Nanobody substitutions against carbon monoxide dehydrogenase subunit G

The nanobody covers a stretch of helix, a neighbouring strand edge and an adjoining loop on carbon monoxide dehydrogenase subunit G from a Chloroflexota bacterium. All structures and effects on binding here come from computation, not measurement.

Target sequence, possibly one domain of the protein: MKISGEFTVNAPKQKVWETLNDVEALGSMIPGAKGLREVETDEYTANMDIGIGPIKASFAGNVKIEERDEPNSYTLKVDGNSRHGWMKGTGKVELEEIDAESTLIKADGEIQTGGMIARVGQRMLPGVSKQLMGVFFNNVEKAARKR

Starting nanobody: QVQLVESGGGLVQPGGSLRLSCAASGSIFNLVDMGWYRQAPGKQRELVAHIDFQGSTDYADSVKGRFTISRDNAKNTVYLQMNSLKPEDTAVYYCNEEGFDLDALGRGGAYYYNSWGQGTQVTVSS

Co-folded model of the target and the binder:
């Protein structure tokens, strides 16, 4: 499944970049994430609790950042497992300055799911994913503006 | 806790117009999807119109071209403009909000939800 979106964040590009790379802040910005920690450079683990309709899933997951071009872009690879299924994804995040106080974020990628989550996610995942990205980038905006 | 309050219903003659409003509170309104549903006596509740948090809309075939959903994020309000009303449009109209309840009940998670208003009666009759 392809996932894409464009989001305007009302904060300077450099502050947005710094916020996205701040491990302490990142854990509080990801919806449903708990115990985010860096296990080595550009690799993170976390638990996530997500409820969608009748499905309530606790994921244990990894996120790896690759192809970093500071402060412009990076590639994400995500891998998550729960008793109700699994997910794997690859995506590119690009930051573009709109002006001195605002940043355009372009996200483009693919996600694969399996098990019970694939059945629910197949029908609902595009809308749910876009909403969750919206929540995340709203949190990024708030954190970046405090810097 | 999300609260939704509908207003603007009433009695109108066929061919008339009404504008429904729904005031929302208890959520980050610019991050939620909104909708209008209706339920006529003896029927299942059905989707009438939907607007996502980015402003994209979708309509039931039975109302396309007659009804318009819109949102005002500054006022935390969603509207349904209903034109060319027919007796078949008679129903209780419900406002709906879809979003995520973050950290619900102290459980530390992201939980997709639907919240409903109490409804407003629309009656189209001679």
């Amino acid at each position: 499944m392809k996932i894409s979106g464009e989001f305007t964040v009302n904060a300077p590009k450099q502050k947005v970049w710094e916020t996205l790379n701040d491990v302490e802040a990142l854990g509080s910005m990801i919806p449903g994430a708990k115990g985010l920690r860096e296990v080595e450079t550009d690799e993170y683990t976390a638990n996530m609790d997500i409820g969608i309709g009748p499905i309530k899933a606790s994921f244990a997951g990894n996120v790896k950042i690759e192809e970093r071009d500071e402060p412009n872009s990076y590639t994400l690879k995500v891998d998550g497992n729960s008793r109700h299924g699994w997910m794997k994804g690859t995506g590119k995040v690009e930051l573009e300055e709109i002006d001195a106080e605002s940043t355009l974020i372009k996200a483009d990628g693919e996600i694969q799911t399996g098990g019970m989550i694939a059945r629910v996610g197949q029908r609902m995942l595009p809308g749910v994913s876009k909403q969750l990205m919206g929540v995340f980038f709203n949190n990024v905006e708030k954190a970046a503006r405090k810097r | 806790q999300v609260q939704l309050v509908e207003s603007g219903g009433g009695l109108v003659q066929p061919g008339g117009s009404l504008r429904l409003s729904c005031a929302a509170s208890g959520s980050i309104f610019n991050l939620v999807d909104m909708g209008w549903y209706r339920q006529a006596p003896g029927k299942q509740r059905e989707l009438v119109a939907h607007i996502d948090f980015q402003g994209s809309t979708d309509y039931a075939d039975s109302v396309k071209g007659r009804f318009t959903i819109s949102r005002d994020n500054a006022k935390n309000t969603v509207y349904l403009q209903m034109n060319s009303l027919k007796p078949e449009d008679t129903a209780v109209y419900y406002c709906n909000e879809e979003g995520f309840d973050l950290d619900a009940l102290g459980r530390g998670g992201a939980y997709y939800y639907n919240s409903w208003g109490q409804g407003t009666q629309v009656t189209v009759s001679s």

Numbering is sequential along each chain rather than by an antibody scheme. At the start, binder Leu31 and Asp33 in CDR1, Phe53 in CDR2, and Glu98 and Phe100 in CDR3 meet the target helix around Gln131. Further along CDR3, Ala110 and Tyr112 form backbone hydrogen bonds with the target strand at Asp49 and Gly51. This design is the first lead, and each trial modifies the current lead.

Trial 1. Introduced into the binder, N30D, G108N and A110F give a predicted affinity that is badly compromised. In the lead, Asn30 in CDR1 has no steady contact, Gly108 in CDR3 grazes target Gly32 and Lys34, and Ala110 rests on target Pro31. The variant has no reliable docking position, so the cause cannot be traced. The lead stays.

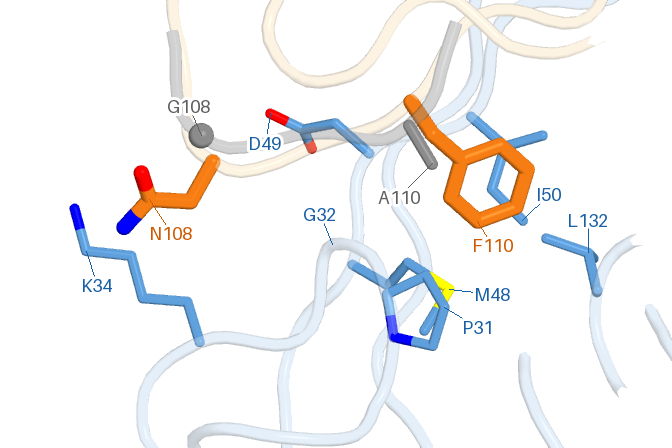
A110F and G108N near target Pro31, Lys34 and Ile50, with old side chains gray, new ones orange and target residues blue. The close-ups each come from a single predicted structure, whose polar contacts are dashed; only those that persist from model to model count as bonds in the text.

Trial 2. The binder with E98N and F100L is predicted to underperform the current lead by a wide margin. Glu98 makes a backbone hydrogen bond to target Gln131, and Phe100 lies against target Val128, Gln131 and Leu132. Shortening both may leave too little support on the helix, but the variant's placement is too uncertain to tell. Neither is kept.

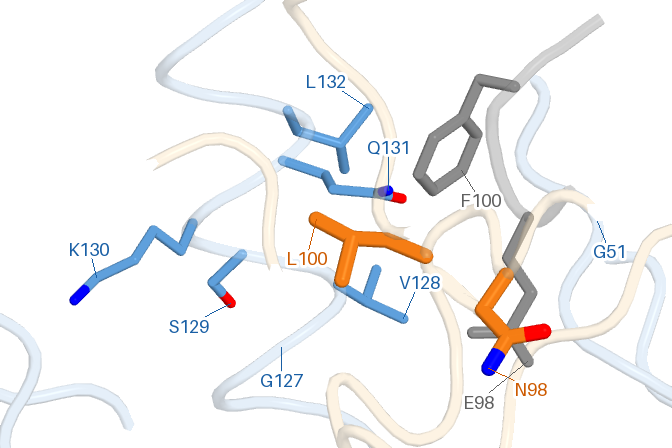
F100L and E98N, laid onto the earlier pose, near target Val128, Gln131 and Leu132.

Trial 3. For E98N, R107P and A110F against the current lead, the computed result is better. Asn98 keeps the backbone bond to target Gln131, and Pro107, like the arginine, only brushes target Lys34. Phe110 retains the strand bonds and reaches beyond target Pro31 to Met48, Ile50 and Leu132. Binder Leu105 also settles on target Asp49 and Ile50, and Tyr111 on target Ile52.

Burying a ring between strand and helix plausibly helps, and proline may stiffen CDR3. Yet E98N and A110F each appeared in an earlier losing set, so context matters. All three enter the lead.

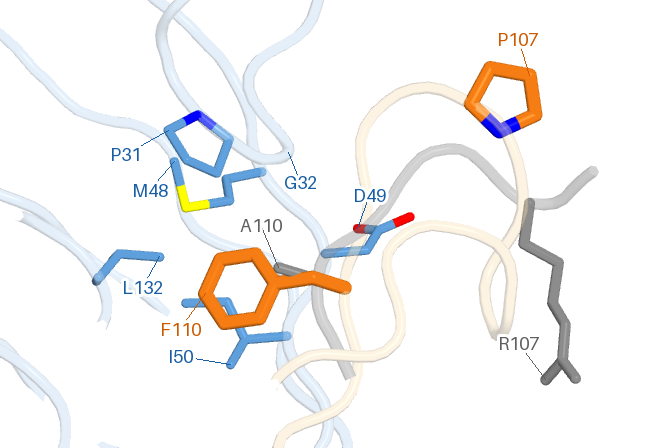
A110F and R107P, with target Pro31, Met48, Ile50 and Leu132.

Trial 4. The predicted effect of S56G, F100L and G108N is that binding gets stronger. Position 56 in CDR2 has no steady contact either way. Leu100 keeps target Gln131 and Leu132 but gives up Val128. Asn108 preserves the glycine's backbone bond to target Asp49 and adds hydrogen bonds to the backbone of target Lys34 and Gly35, a job that suits a short amide.

Elsewhere, binder Asp33 gains a bond to target Gln131 and Tyr112 reaches target Gly127, while Leu31 loses its hold on target Gln131 and Asn138, and Tyr111 on Ile52. F100L and G108N, both in earlier losing sets, are carried forward with S56G.

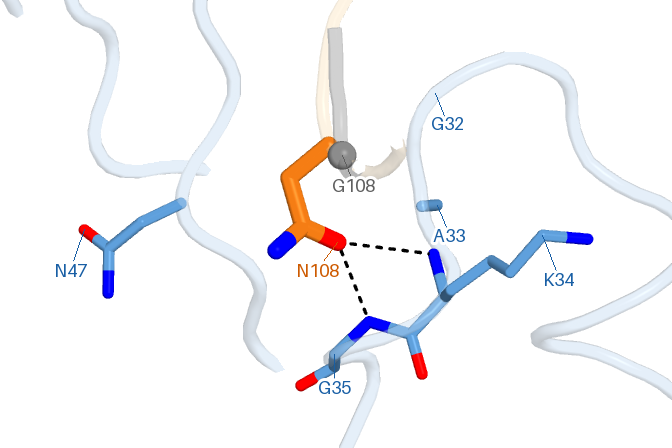
G108N beside target Ala33, Lys34 and Gly35.

Trial 5. With D33K, D52N and L102M, predicted affinity is severely compromised. Lys33 loses the aspartate's hydrogen bond to target Gln131, and neutral Asn52 in CDR2 loses a salt bridge to target Lys130. Met102 in CDR3 sits more firmly on target Pro31 than leucine does, but binder Asn108 drops its bonds to target Lys34 and Gly35. Removing two acids and adding a positive charge probably suits this lysine-bearing helix poorly. The lead is unchanged.

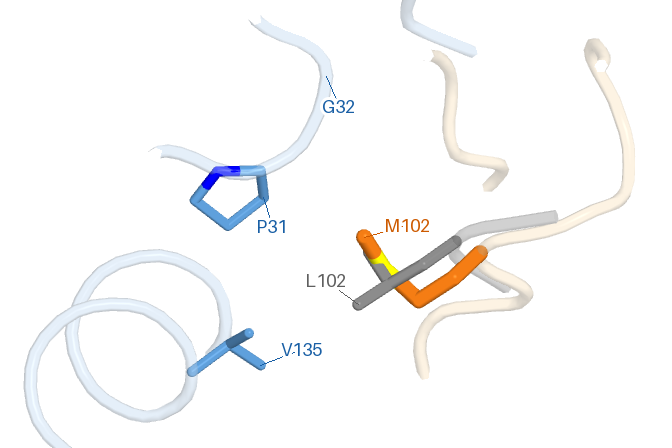
L102M near target Pro31, Gly32 and Val135.

Trial 6. The binder with D33N, L100N and N108Q is expected to fall far short of the current lead. The substitutions neutralise a partner of target Gln131, put a polar group where leucine meets target Leu132, and lengthen the amide that reaches the target loop. Any could matter, and no dependable complex emerges to separate them. The set is dropped.

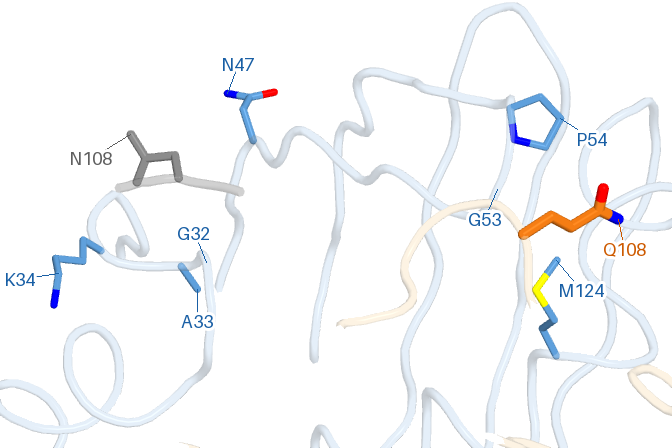
N108Q, laid onto the earlier pose, near target Gly32, Lys34 and Asn47.

Trial 7. D52S and Y111K are computed to bind far worse than the current lead. Serine cannot replace the salt bridge from Asp52 to target Lys130. Lysine lacks the flat ring with which Tyr111 covers target Gly51 while bonding to the backbone of Gly53. These explanations are tentative, since the variant cannot be placed with confidence. The lead stands.

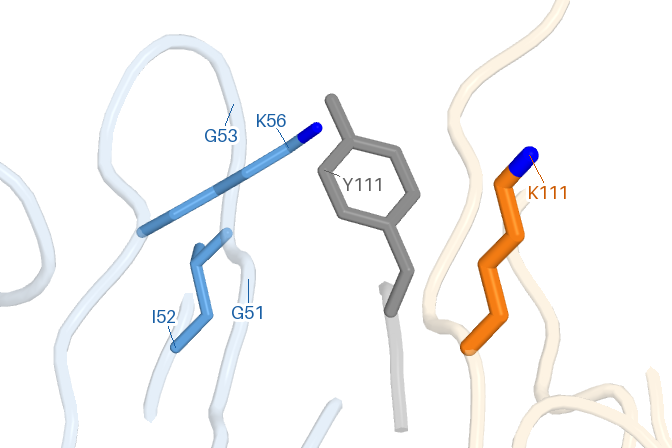
Y111K, laid onto the earlier pose, near target Gly51, Gly53 and Lys56.

Trial 8. N108R, G109L and Y111W are expected to make binding much weaker. All three enlarge CDR3 residues: Asn108 bonds to the target loop, Gly109 skims target Gly32 and Asp49, and Tyr111 covers target Gly51. Crowding is a reasonable guess, though no trustworthy pose supports it. None is kept.

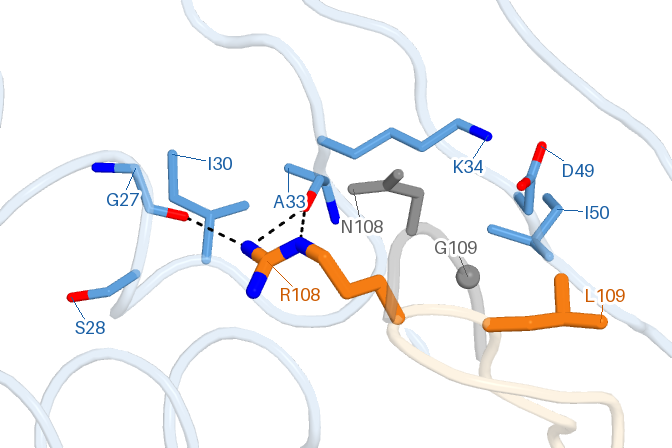
N108R and G109L, with target Ala33, Lys34 and Asp49.

Trial 9. Introduced into CDR1, I28T and F29Y give a predicted affinity that is improved. Neither position makes steady contact before or after. Nearby binder Leu31, however, now packs against target Gly134 and Val135, and Leu100 gains a backbone bond to target Gln131. The more polar residues may help the loop settle, but direct contacts do not explain the gain. Both join the lead.

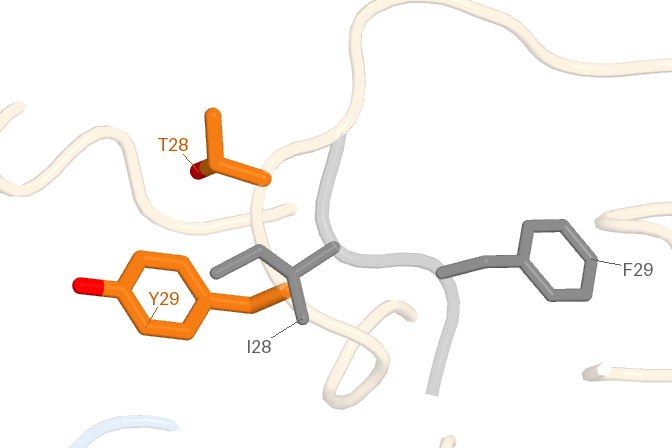
F29Y and I28T, with the old binder laid onto the new pose and no target residue close enough to draw.

Trial 10. The binder with G99S, N108K and F110Y is predicted to trail the current lead badly. Ser99 in CDR3, like glycine, hardly reaches target Gln131. Lys108 trades the bonds to target Lys34, Gly35 and Asp49 for bonds to the backbone of Gly27 and Ala33. Tyr110 keeps the strand pairing but leaves target Met48 for Pro31 and Gly32, and binder Gly109 loses a backbone bond to target Gly32. The longer side chains may displace this turn. The lead stays.

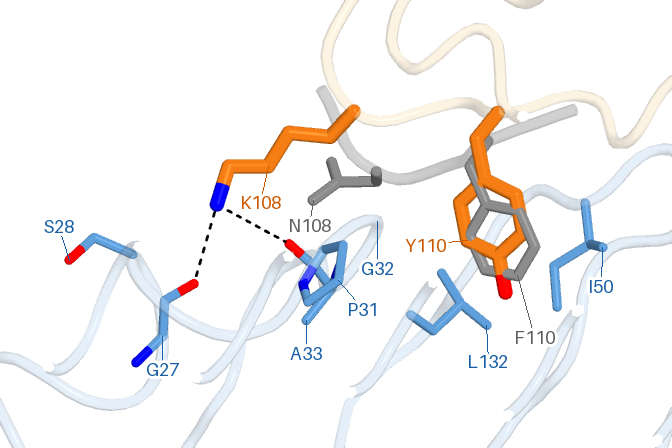
F110Y and N108K among target Gly27, Pro31, Ala33 and Ile50.

Trial 11. For G109N and Y111T, the computed result is far worse than the current lead. Asn109 loses the backbone bond to target Gly32, perhaps because the turn needs glycine's flexibility. Thr111 still touches target Gly51 but no longer bonds to Gly53. Binder Asp33 and Leu100 also lose their bonds to target Gln131, suggesting a wider shift. Both are discarded.

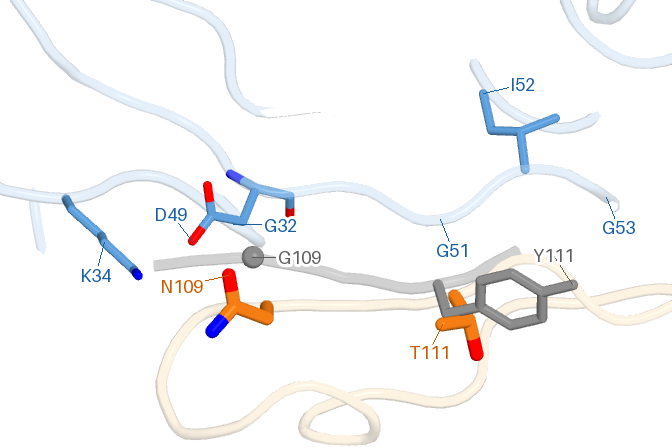
Y111T and G109N near target Gly32, Gly51 and Gly53.

Trial 12. The predicted effect of F53Y, L105S and F110V is that binding gets much weaker. Tyr53 adds a bond to the backbone of target Lys130 but loses target Phe7 and Gly134. Ser105 gives up leucine's packing on target Asp49, Ile50 and Lys56. Val110 keeps the strand bonds but packs only against target Pro31, and binder Asn108 loses its hydrogen bonds. The lost nonpolar contact probably outweighs the new bond. The lead holds.

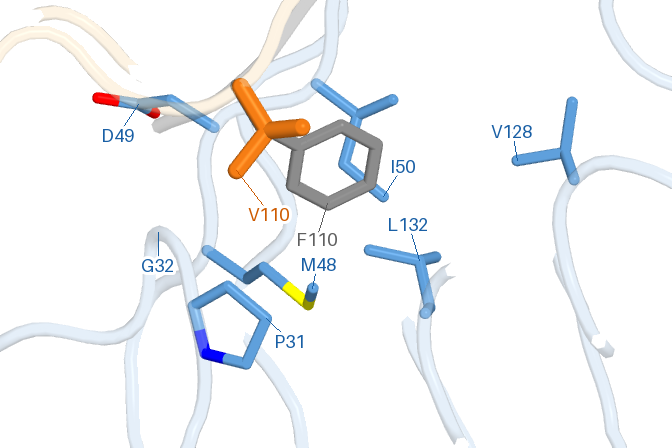
F110V, with target Pro31, Met48, Ile50 and Leu132.

Trial 13. F53S, G99Q and G109Q leave predicted affinity heavily compromised. Serine removes the ring lying on target Phe7, Lys130, Gln131 and Gly134, while glutamines replace glycines beside target Gln131 and Gly32. Lost packing and crowding are both possible, but the modelled pose is too doubtful to decide. Nothing is carried forward.

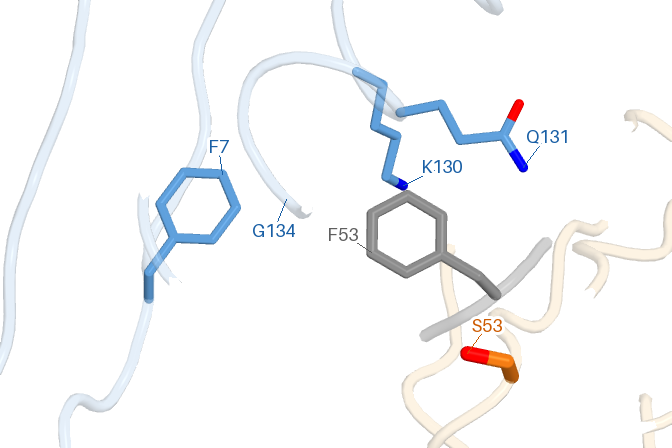
F53S near target Phe7, Lys130, Gln131 and Gly134.

Trial 14. The binder with N98E, L100F and F110G is expected to underperform the current lead greatly. The first two restore starting residues, and both lose backbone bonds to target Gln131, although Phe100 adds contact with target Ile50. Gly110 keeps the strand bonds but vacates target Met48, Ile50 and Leu132, and binder Phe53 slips off target Lys130 and Gln131. As in trial 12, strand pairing alone seems insufficient. The lead is retained.

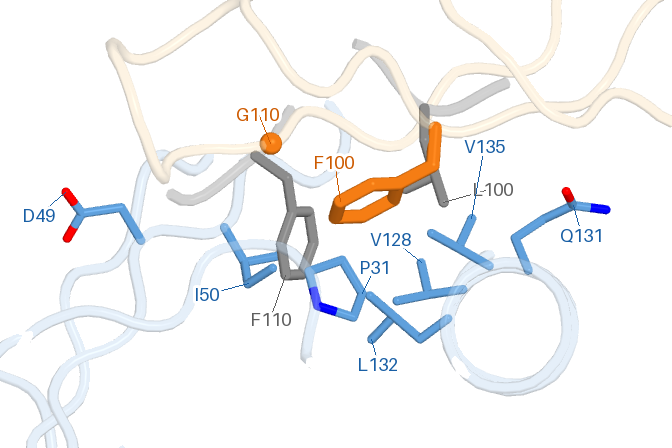
F110G and L100F, with target Ile50, Gln131 and Leu132.

Trial 15. Against the current lead, F53M, G109P and Y112N are computed to be far worse. Methionine replaces a ring on the target helix, proline restricts the turn and removes a backbone donor, and asparagine shrinks Tyr112, which spans target Ile52, Met124, Gly127 and Val128. With no credible placement, the causes remain unresolved. The set is dropped.

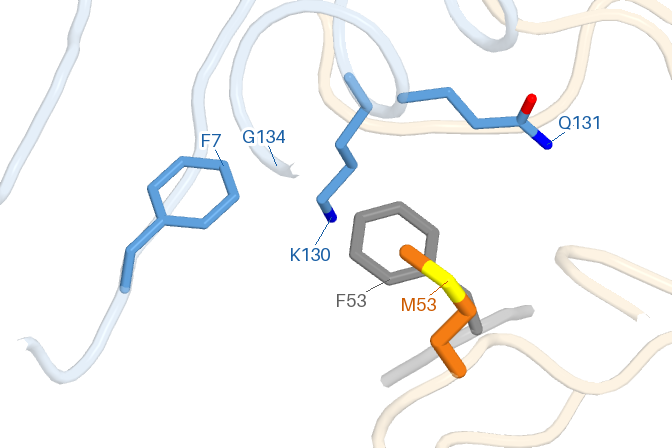
F53M, laid onto the earlier pose, near target Phe7, Lys130 and Gln131.

Trial 16. G99Q, L102W and F110Y are predicted to weaken binding sharply. Gly99 and Leu102 make only glancing contact, with target Gln131 and with Pro31 and Val135 respectively, but that need not mean there is spare room. Tyr110 also adds a hydroxyl to a ring with nonpolar neighbours. No settled pose shows which matters. The lead stays.

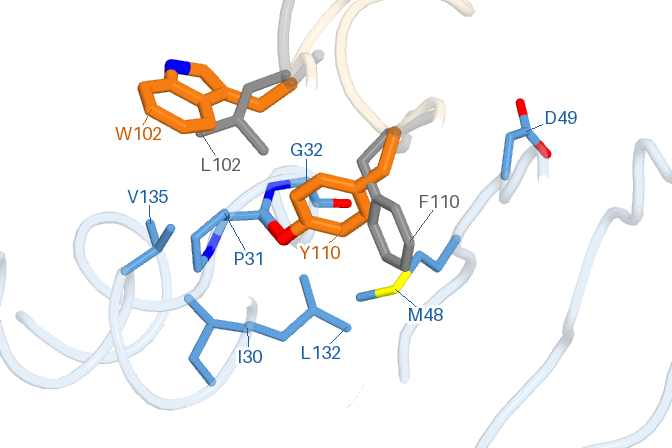
F110Y and L102W near target Pro31, Met48, Leu132 and Val135.

Trial 17. Introduced together, D52N, L100I and Y112M give a much lower predicted affinity. Asp52 only grazes target Lys130 in this lead, as does Asn52. Ile100 moves from target Gln131 toward Val128, losing the backbone bond, possibly because it branches closer to the main chain. Met112 keeps most of the tyrosine's contacts but loses target Gly127. These modest changes only partly explain so large a drop. None is kept.

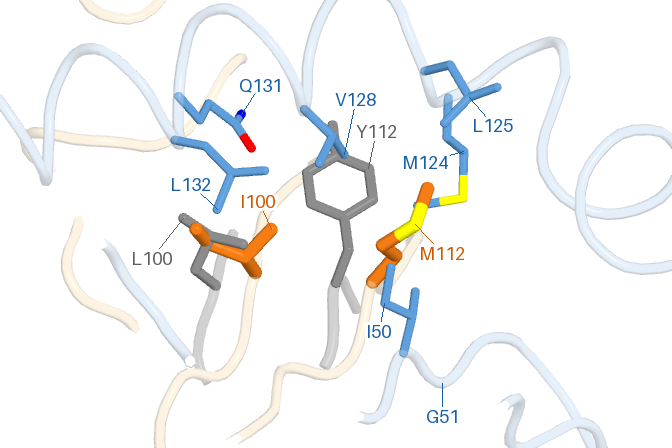
Y112M and L100I, with target Met124, Val128, Gln131 and Leu132.

The best design overall is the lead from trial 9, carrying I28T, F29Y, S56G, E98N, F100L, R107P, G108N and A110F. It has a confidently modelled interface and is predicted to bind far better than the start.

Final nanobody: QVQLVESGGGLVQPGGSLRLSCAASGSTYNLVDMGWYRQAPGKQRELVAHIDFQGGTDYADSVKGRFTISRDNAKNTVYLQMNSLKPEDTAVYYCNENGLDLDALGPNGFYYYNSWGQGTQVTVSS

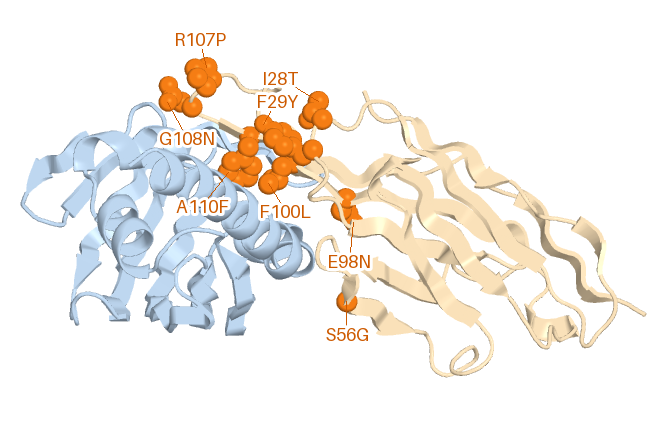
The final complex, with the target pale blue, the binder pale orange and side chains that differ from the start as orange spheres.

No substitution was tested alone, so the preferences are inferred from combinations. Along the target strand, the predictions favor backbone pairing with Asp49 and Gly51, supported by nonpolar side chains: binder Phe110 against target Met48, Ile50 and Leu132, Leu105 on the strand, Tyr111 over Gly51, and Tyr112 reaching the helix. At the target loop, they favor a short amide at binder position 108 and glycine at 109. On the helix, they favor hydrogen bonds to target Gln131 from binder Asp33, Asn98 and the backbone at 31 and 100, with Leu31, Phe53 and Leu100 providing packing and an acid kept at 52 near target Lys130.

The predictions argue against shrinking Phe110 or adding a hydroxyl to it, replacing the aromatics at binder positions 53, 111 and 112, lengthening Asn108, adding side chains at Gly99 or Gly109, and removing the acids facing the helix.